Shaping a nanobody against deoxyribose-phosphate aldolase

The starting design was a nanobody modelled against a helical patch of deoxyribose-phosphate aldolase from Chloroflexota.

Target sequence: MPANCGALVQPVARYLDSALHKPEATPEDVRKLCAEALQWNIAGVYTNPVYLPLVADLLKNSTITVGSIAGFPLGGFLTKTKVFEAITYIEMGASEIDMVLSVGQLKAGEYQAVLDDITAVADAVHSKGKIIKVILETSLLTRDEKIIACLLAQAGKADFVKTSTGFSSAGATVEDVDLMRRVVGTTMKVKASAGIHTLEKTLALIHAGADRLGTSKAALISADAEKLKVGIDG

Starting nanobody sequence: QVQLVESGGGLVQPGGSLRLSCAASGFYFSLATMNWYRQVPGQGLEWVTSIDVLEDTKYADSVKGRFTVSRDNPKSTVSLQMNSLKPEDTGVYYCMAKPILNPKVEHWGQGTQVTVSS

Nothing was measured in a laboratory: all structures and outcomes were computed. Residues are numbered sequentially along each chain, without an antibody numbering scheme, and all mutations are in the nanobody.

All three binding loops met the target, mainly through hydrophobic side chains. In CDR1, Y28 lay against target L115 and A155, and L31 against target L151 and L152. In CDR2, L54 rested on target D144, I147 and I148. In CDR3, I100 touched target Y111, while L101 reached target Y111, Q112 and L115.

(1) L54F+L101I was predicted to strengthen binding. F54 met the same target residues as the leucine, D144, I147 and I148, perhaps covering them more fully with its ring. I101 kept target Y111 and Q112 but gave up L115. Either mutation could have supplied the gain, and both were carried forward.

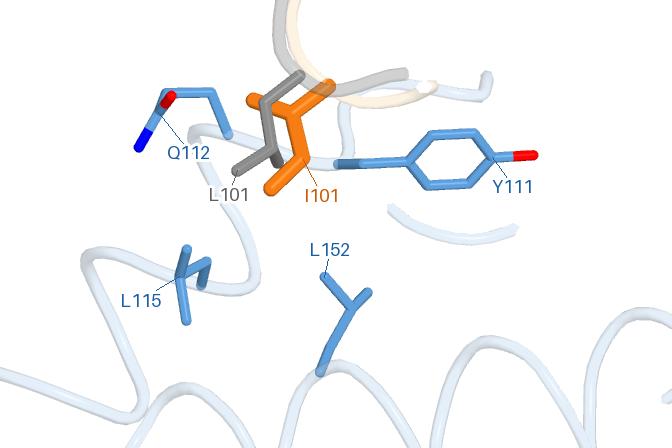
L101I beside target Y111, Q112, L115 and L152, with the old side chain gray, the new one orange and target residues blue. These views use one predicted model apiece and draw its polar contacts as dashes; some don't hold up in repeat predictions, and the text doesn't count them.

(2) With Y28H+S30N+K104R, the modelled interaction got stronger. S30 had only grazed target L151 and Q154, whereas the longer N30 made a hydrogen bond to Q154, a plausible source of the gain. H28 kept target A155 but lost L115, and position 104 in CDR3 had no lasting contact before or after. This variant became the best design so far.

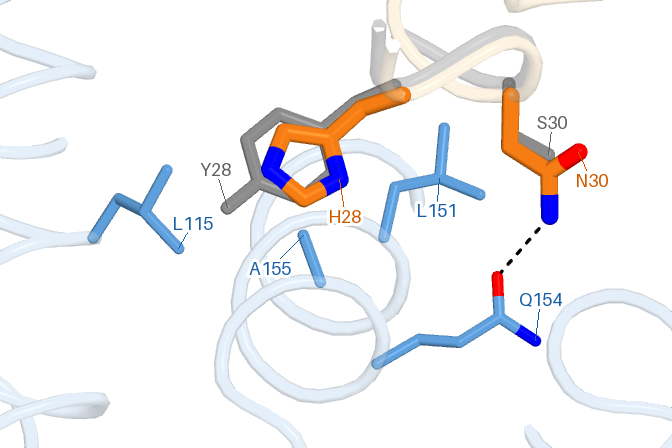
Y28H and S30N near target L115, L151, Q154 and A155.

(3) L31F+I101W was predicted to weaken binding greatly. L31 had lain against target L151 and L152, and I101, in the best design so far, against target Q112 and L152. The variant could not be placed reliably, so its contacts were unknown. Two aromatic rings may have crowded this surface, and neither was kept.

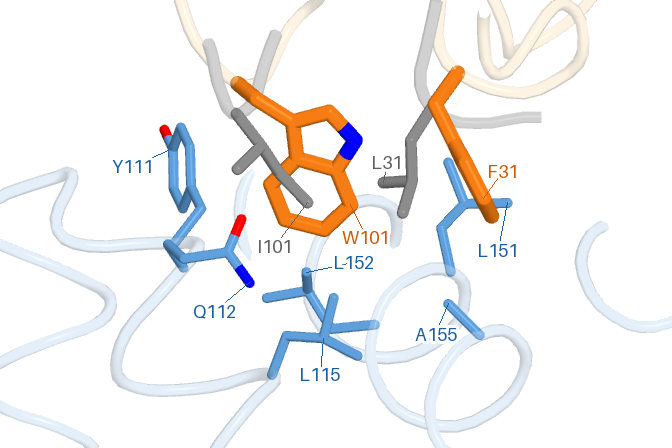
I101W and L31F with target Y111, Q112, L115, L151, L152 and A155.

(4) N30M+F54W made the modelled interaction much weaker and was discarded. M30 exchanged the hydrogen bond to target Q154 for packing against L151 and Q154. W54 kept the phenylalanine's partners and added a hydrogen bond to the backbone of target D144. That new bond may not have made up for the lost one, or the larger ring may have fitted less well.

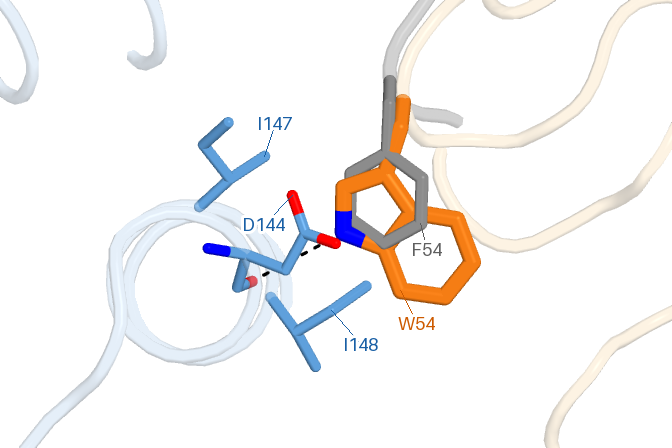
F54W beside target D144, I147 and I148.

(5) N30S+A32S+I101L weakened predicted binding and was set aside. Serine at position 30 again only brushed target L151 and Q154, without the hydrogen bond. L101 touched target Y111 and Q112 instead of Q112 and L152, while position 32 in CDR1 stayed out of steady contact. The result was consistent with a role for N30, though it did not isolate one.

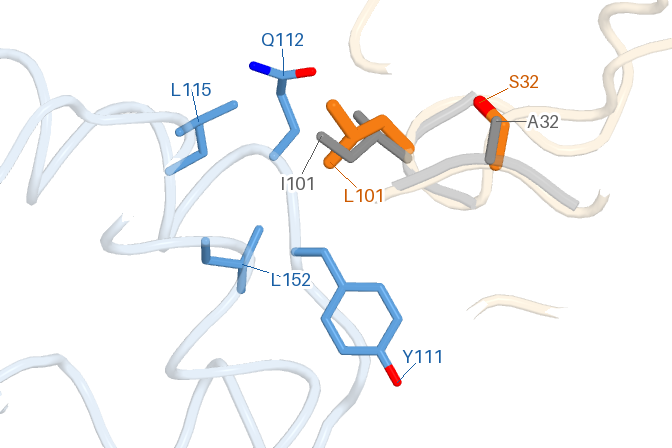
I101L and A32S, with target Y111, Q112, L115 and L152.

(6) For V53S+I101L, predicted binding fell sharply, and no trustworthy pose emerged. V53 in CDR2 had only skimmed target I147 and L151. Since I101L had appeared in the milder loss of variant 5, suspicion fell on the polar serine: valine may have supported the loop or sheltered the hydrophobic surface. Both mutations were dropped.

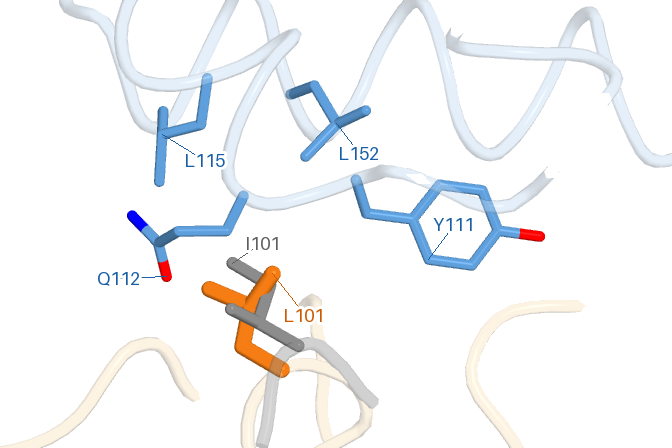
I101L near target Y111, Q112, L115 and L152.

(7) L31M+V53I+F54R was also predicted to weaken binding greatly, leaving the best design so far unchanged. The original side chains had lined the target surface formed by D144, I147, I148, L151 and L152. Arginine could in principle pair with D144, but its charge probably suited the isoleucines poorly. Without a dependable pose, this remained conjecture.

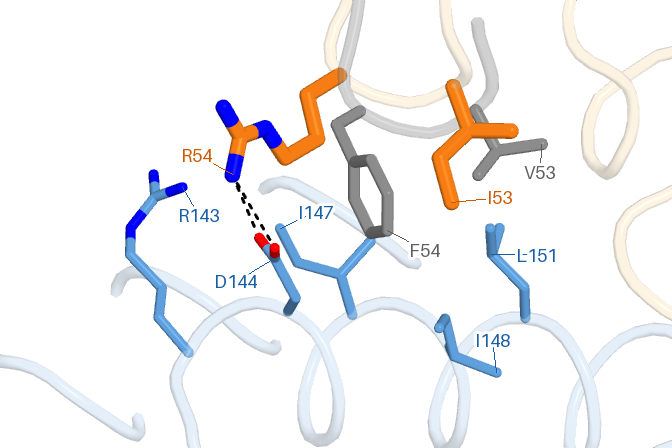
F54R and V53I with target R143, D144, I147, I148 and L151.

(8) The modelled interaction became much weaker with H28W+N30G+I101V, which had no reliable placement and was rejected. Glycine removed the side chain that had bonded to target Q154. Tryptophan added bulk where H28 had met target A155, and valine shortened the side chain facing target Q112 and L152. Any of these could have contributed.

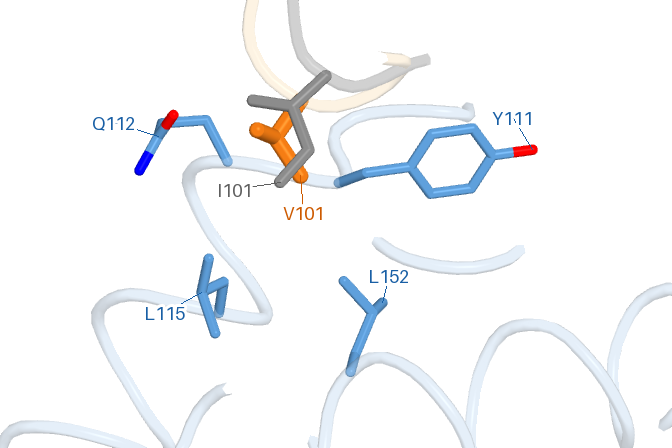
I101V beside target Y111, Q112, L115 and L152.

(9) A32S+D52N+E55L was predicted to strengthen binding. None of these positions held a steady target contact before or after, so direct contacts did not explain the gain. D52N and E55L removed negative charges from CDR2, which may have eased its approach to the acidic target D144 or altered the loop's shape. All three mutations were carried forward.

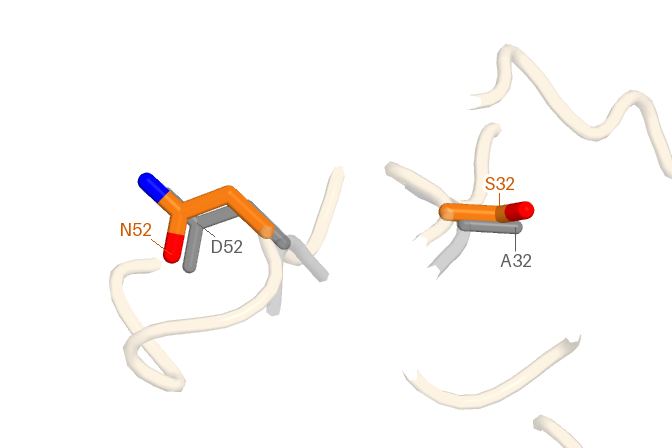
A32S and D52N, with no target residue close enough to be drawn.

(10) N30G+F54Y+I101M made the modelled interaction far weaker and was not retained. G30 lost the hydrogen bond to target Q154 and merely grazed L151. Y54 kept the phenylalanine's partners, and M101 met target Y111 and Q112, as I101 now did. The unchanged I100, which by this stage also reached target I148, lost that contact, suggesting that the disturbance spread beyond the mutated sites.

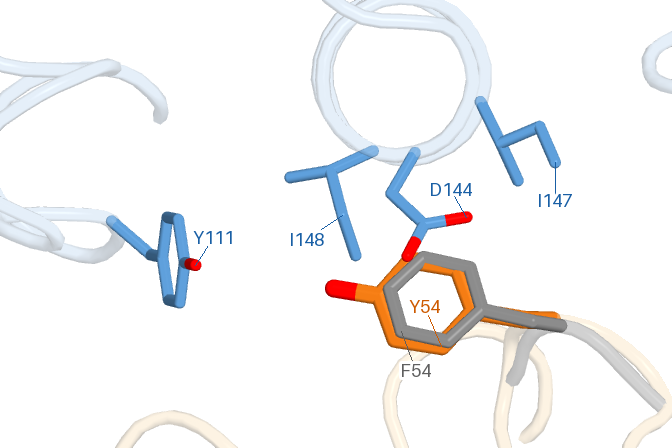
F54Y with target Y111, D144, I147 and I148.

(11) Predicted binding weakened with H28V+F54S, and neither mutation was kept. V28 hardly reached target A155. S54 formed a hydrogen bond to target D144 but gave up the packing against I147 and I148, while the nanobody's D56 came close to the like-charged D144. A polar bond was probably a poor exchange for hydrophobic cover, especially with repulsion nearby.

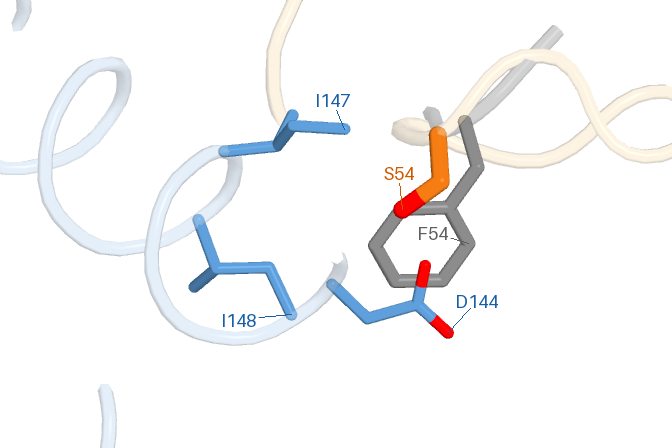
F54S beside target D144, I147 and I148.

(12) F54I+I100M weakened the modelled interaction and was discarded. I54 touched target D144 and I147 but no longer I148. M100 preserved the contacts with target Y111 and I148, and the nanobody's I101 gained target L115. The shorter reach at position 54 was a plausible cause, although methionine's flexibility could also have carried a cost.

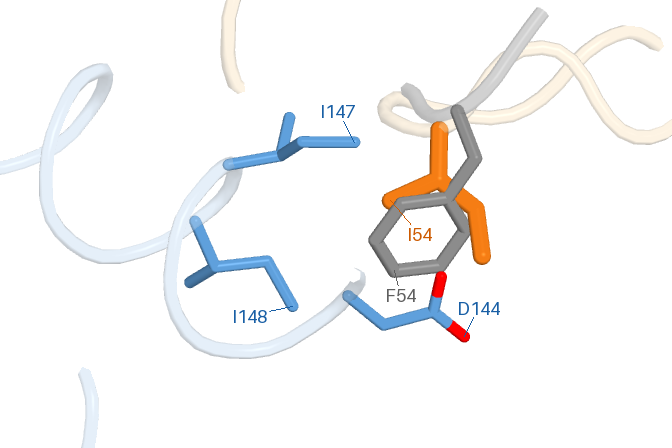
F54I near target D144, I147 and I148.

(13) N30D+L31N+I100L brought a large drop in predicted binding and was rejected, with its position on the target uncertain. Aspartate lacked the hydrogen-bond donor that N30 could offer target Q154, and leucine moved the branch point of the side chain facing target Y111 and I148. N31 put a polar amide where leucine had met target L151 and L152, probably a poor chemical match.

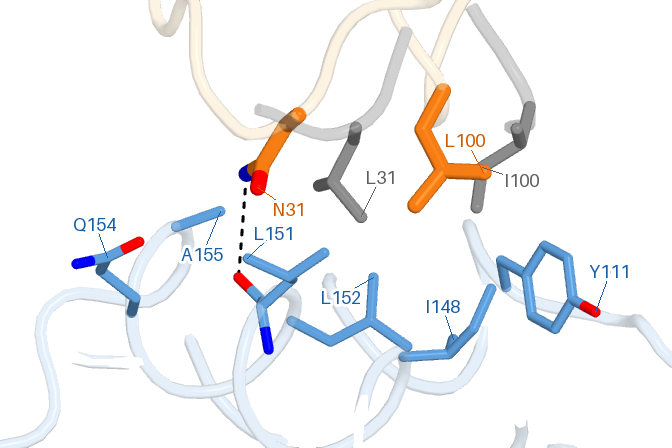
L31N and I100L with target Y111, I148, L151, L152, Q154 and A155.

(14) With L31F+F54G+I100T, the modelled interaction was much weaker, and the variant was dropped. No credible pose was found. Glycine removed the ring covering target I147 and I148, threonine brought a hydroxyl to the site by target Y111 and I148, and phenylalanine added bulk by target L151 and L152. Hydrophobic packing had probably suffered in all three loops.

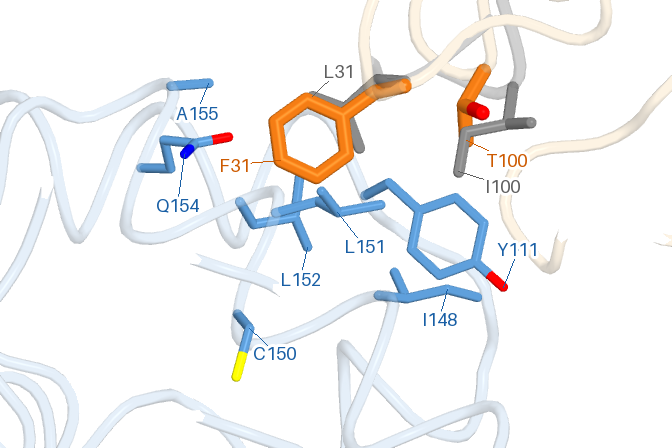
L31F and I100T, laid onto the earlier design's pose, with target Y111, I148, L151 and L152.

(15) L31Y+I100V was predicted to weaken binding greatly and was not adopted. It too could not be placed with confidence. As in variants 3 and 14, a ring replaced the leucine facing target L151 and L152, hinting at limited room there. Valine, however, also shortened the side chain facing target Y111 and I148, so the cause remained ambiguous.

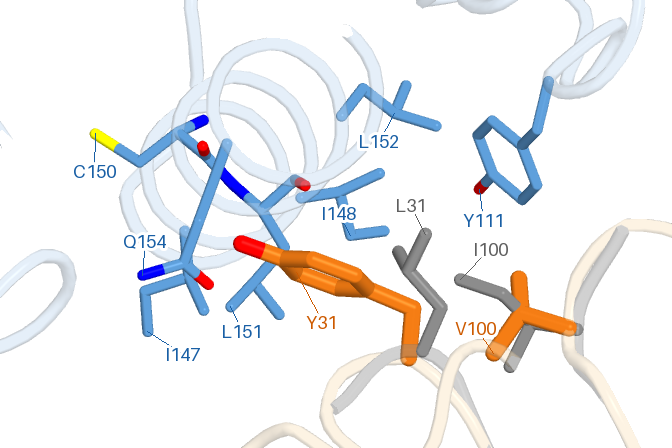
L31Y and I100V, laid onto the earlier design's pose, with target Y111, I148, L151 and L152.

(16) F54I+I100V left the modelled interaction far weaker and was discarded. I54 kept target D144 and I147, and V100 kept target Y111, but both lost I148. Variant 12 differed only in having methionine at position 100, which still reached I148, and its predicted loss was smaller. The comparison suggested that position 100 needed enough length to cover that residue.

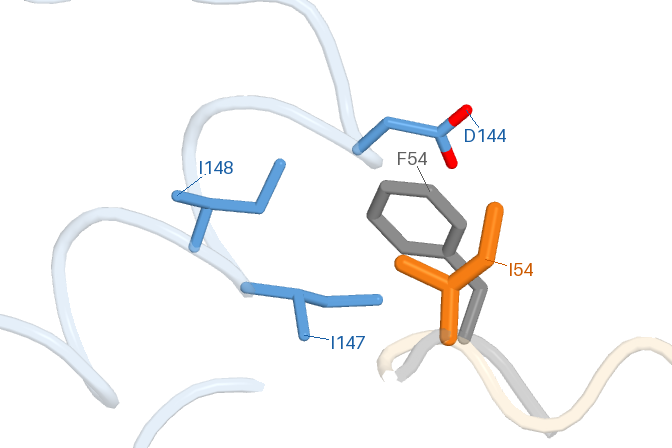
F54I with target D144, I147 and I148.

(17) F54Y+I101V was predicted to weaken binding and was set aside. Y54 lost target I148, although the nanobody's V53 picked it up, and V101 still met target Y111 and Q112. Tyrosine had kept I148 in variant 10, so that loss was not inherent to it. Its hydroxyl, or the smaller valine, may have made the fit less snug.

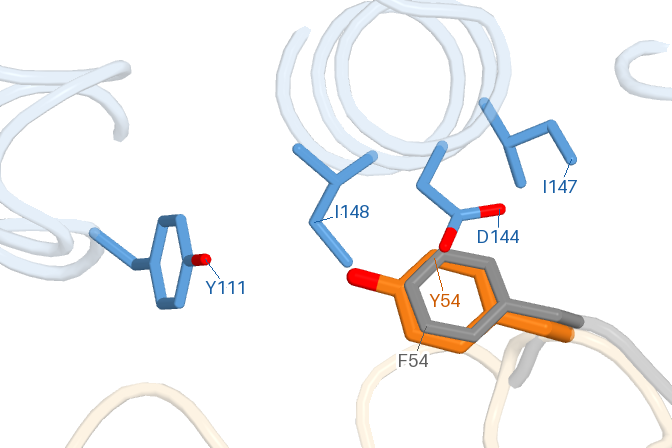
F54Y beside target Y111, D144, I147 and I148.

The best design overall was variant 9, which differed from the start by Y28H+S30N+A32S+D52N+L54F+E55L+L101I+K104R. It was predicted to bind far more strongly than the starting design, and its interface was modelled with confidence.

Final nanobody sequence: QVQLVESGGGLVQPGGSLRLSCAASGFHFNLSTMNWYRQVPGQGLEWVTSINVFLDTKYADSVKGRFTVSRDNPKSTVSLQMNSLKPEDTGVYYCMAKPIINPRVEHWGQGTQVTVSS

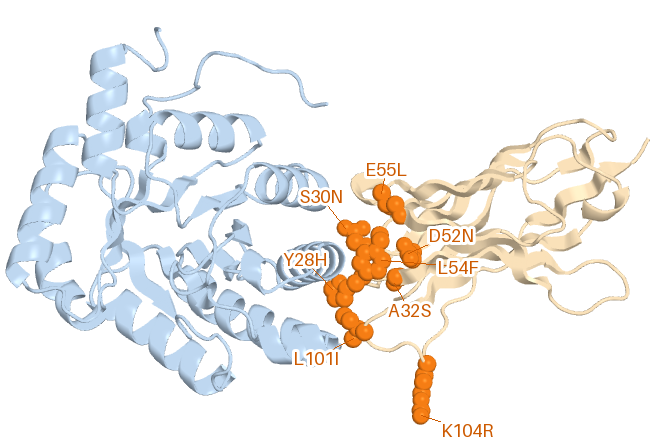
The final complex, with the target pale blue, the nanobody pale orange and side chains that differ from the start shown as orange spheres.

For this target, the predictions favor closely fitted hydrophobic side chains from all three loops. These are leucine at position 31 against target L151 and L152, phenylalanine at 54 over target D144, I147 and I148, isoleucine at 100 against target Y111 and I148, and isoleucine at 101 against target Y111 and Q112. Alongside them, the predictions favor asparagine at 30 for a hydrogen bond to target Q154, histidine at 28 beside target A155, and fewer acidic residues in CDR2.

They argue against rings or polar groups at 31, against small, charged or larger side chains at 54, against shortening 100 or making 53 polar, and against losing the bond to target Q154. Because the mutations were always made in combination, these preferences are inferred from the pattern across variants.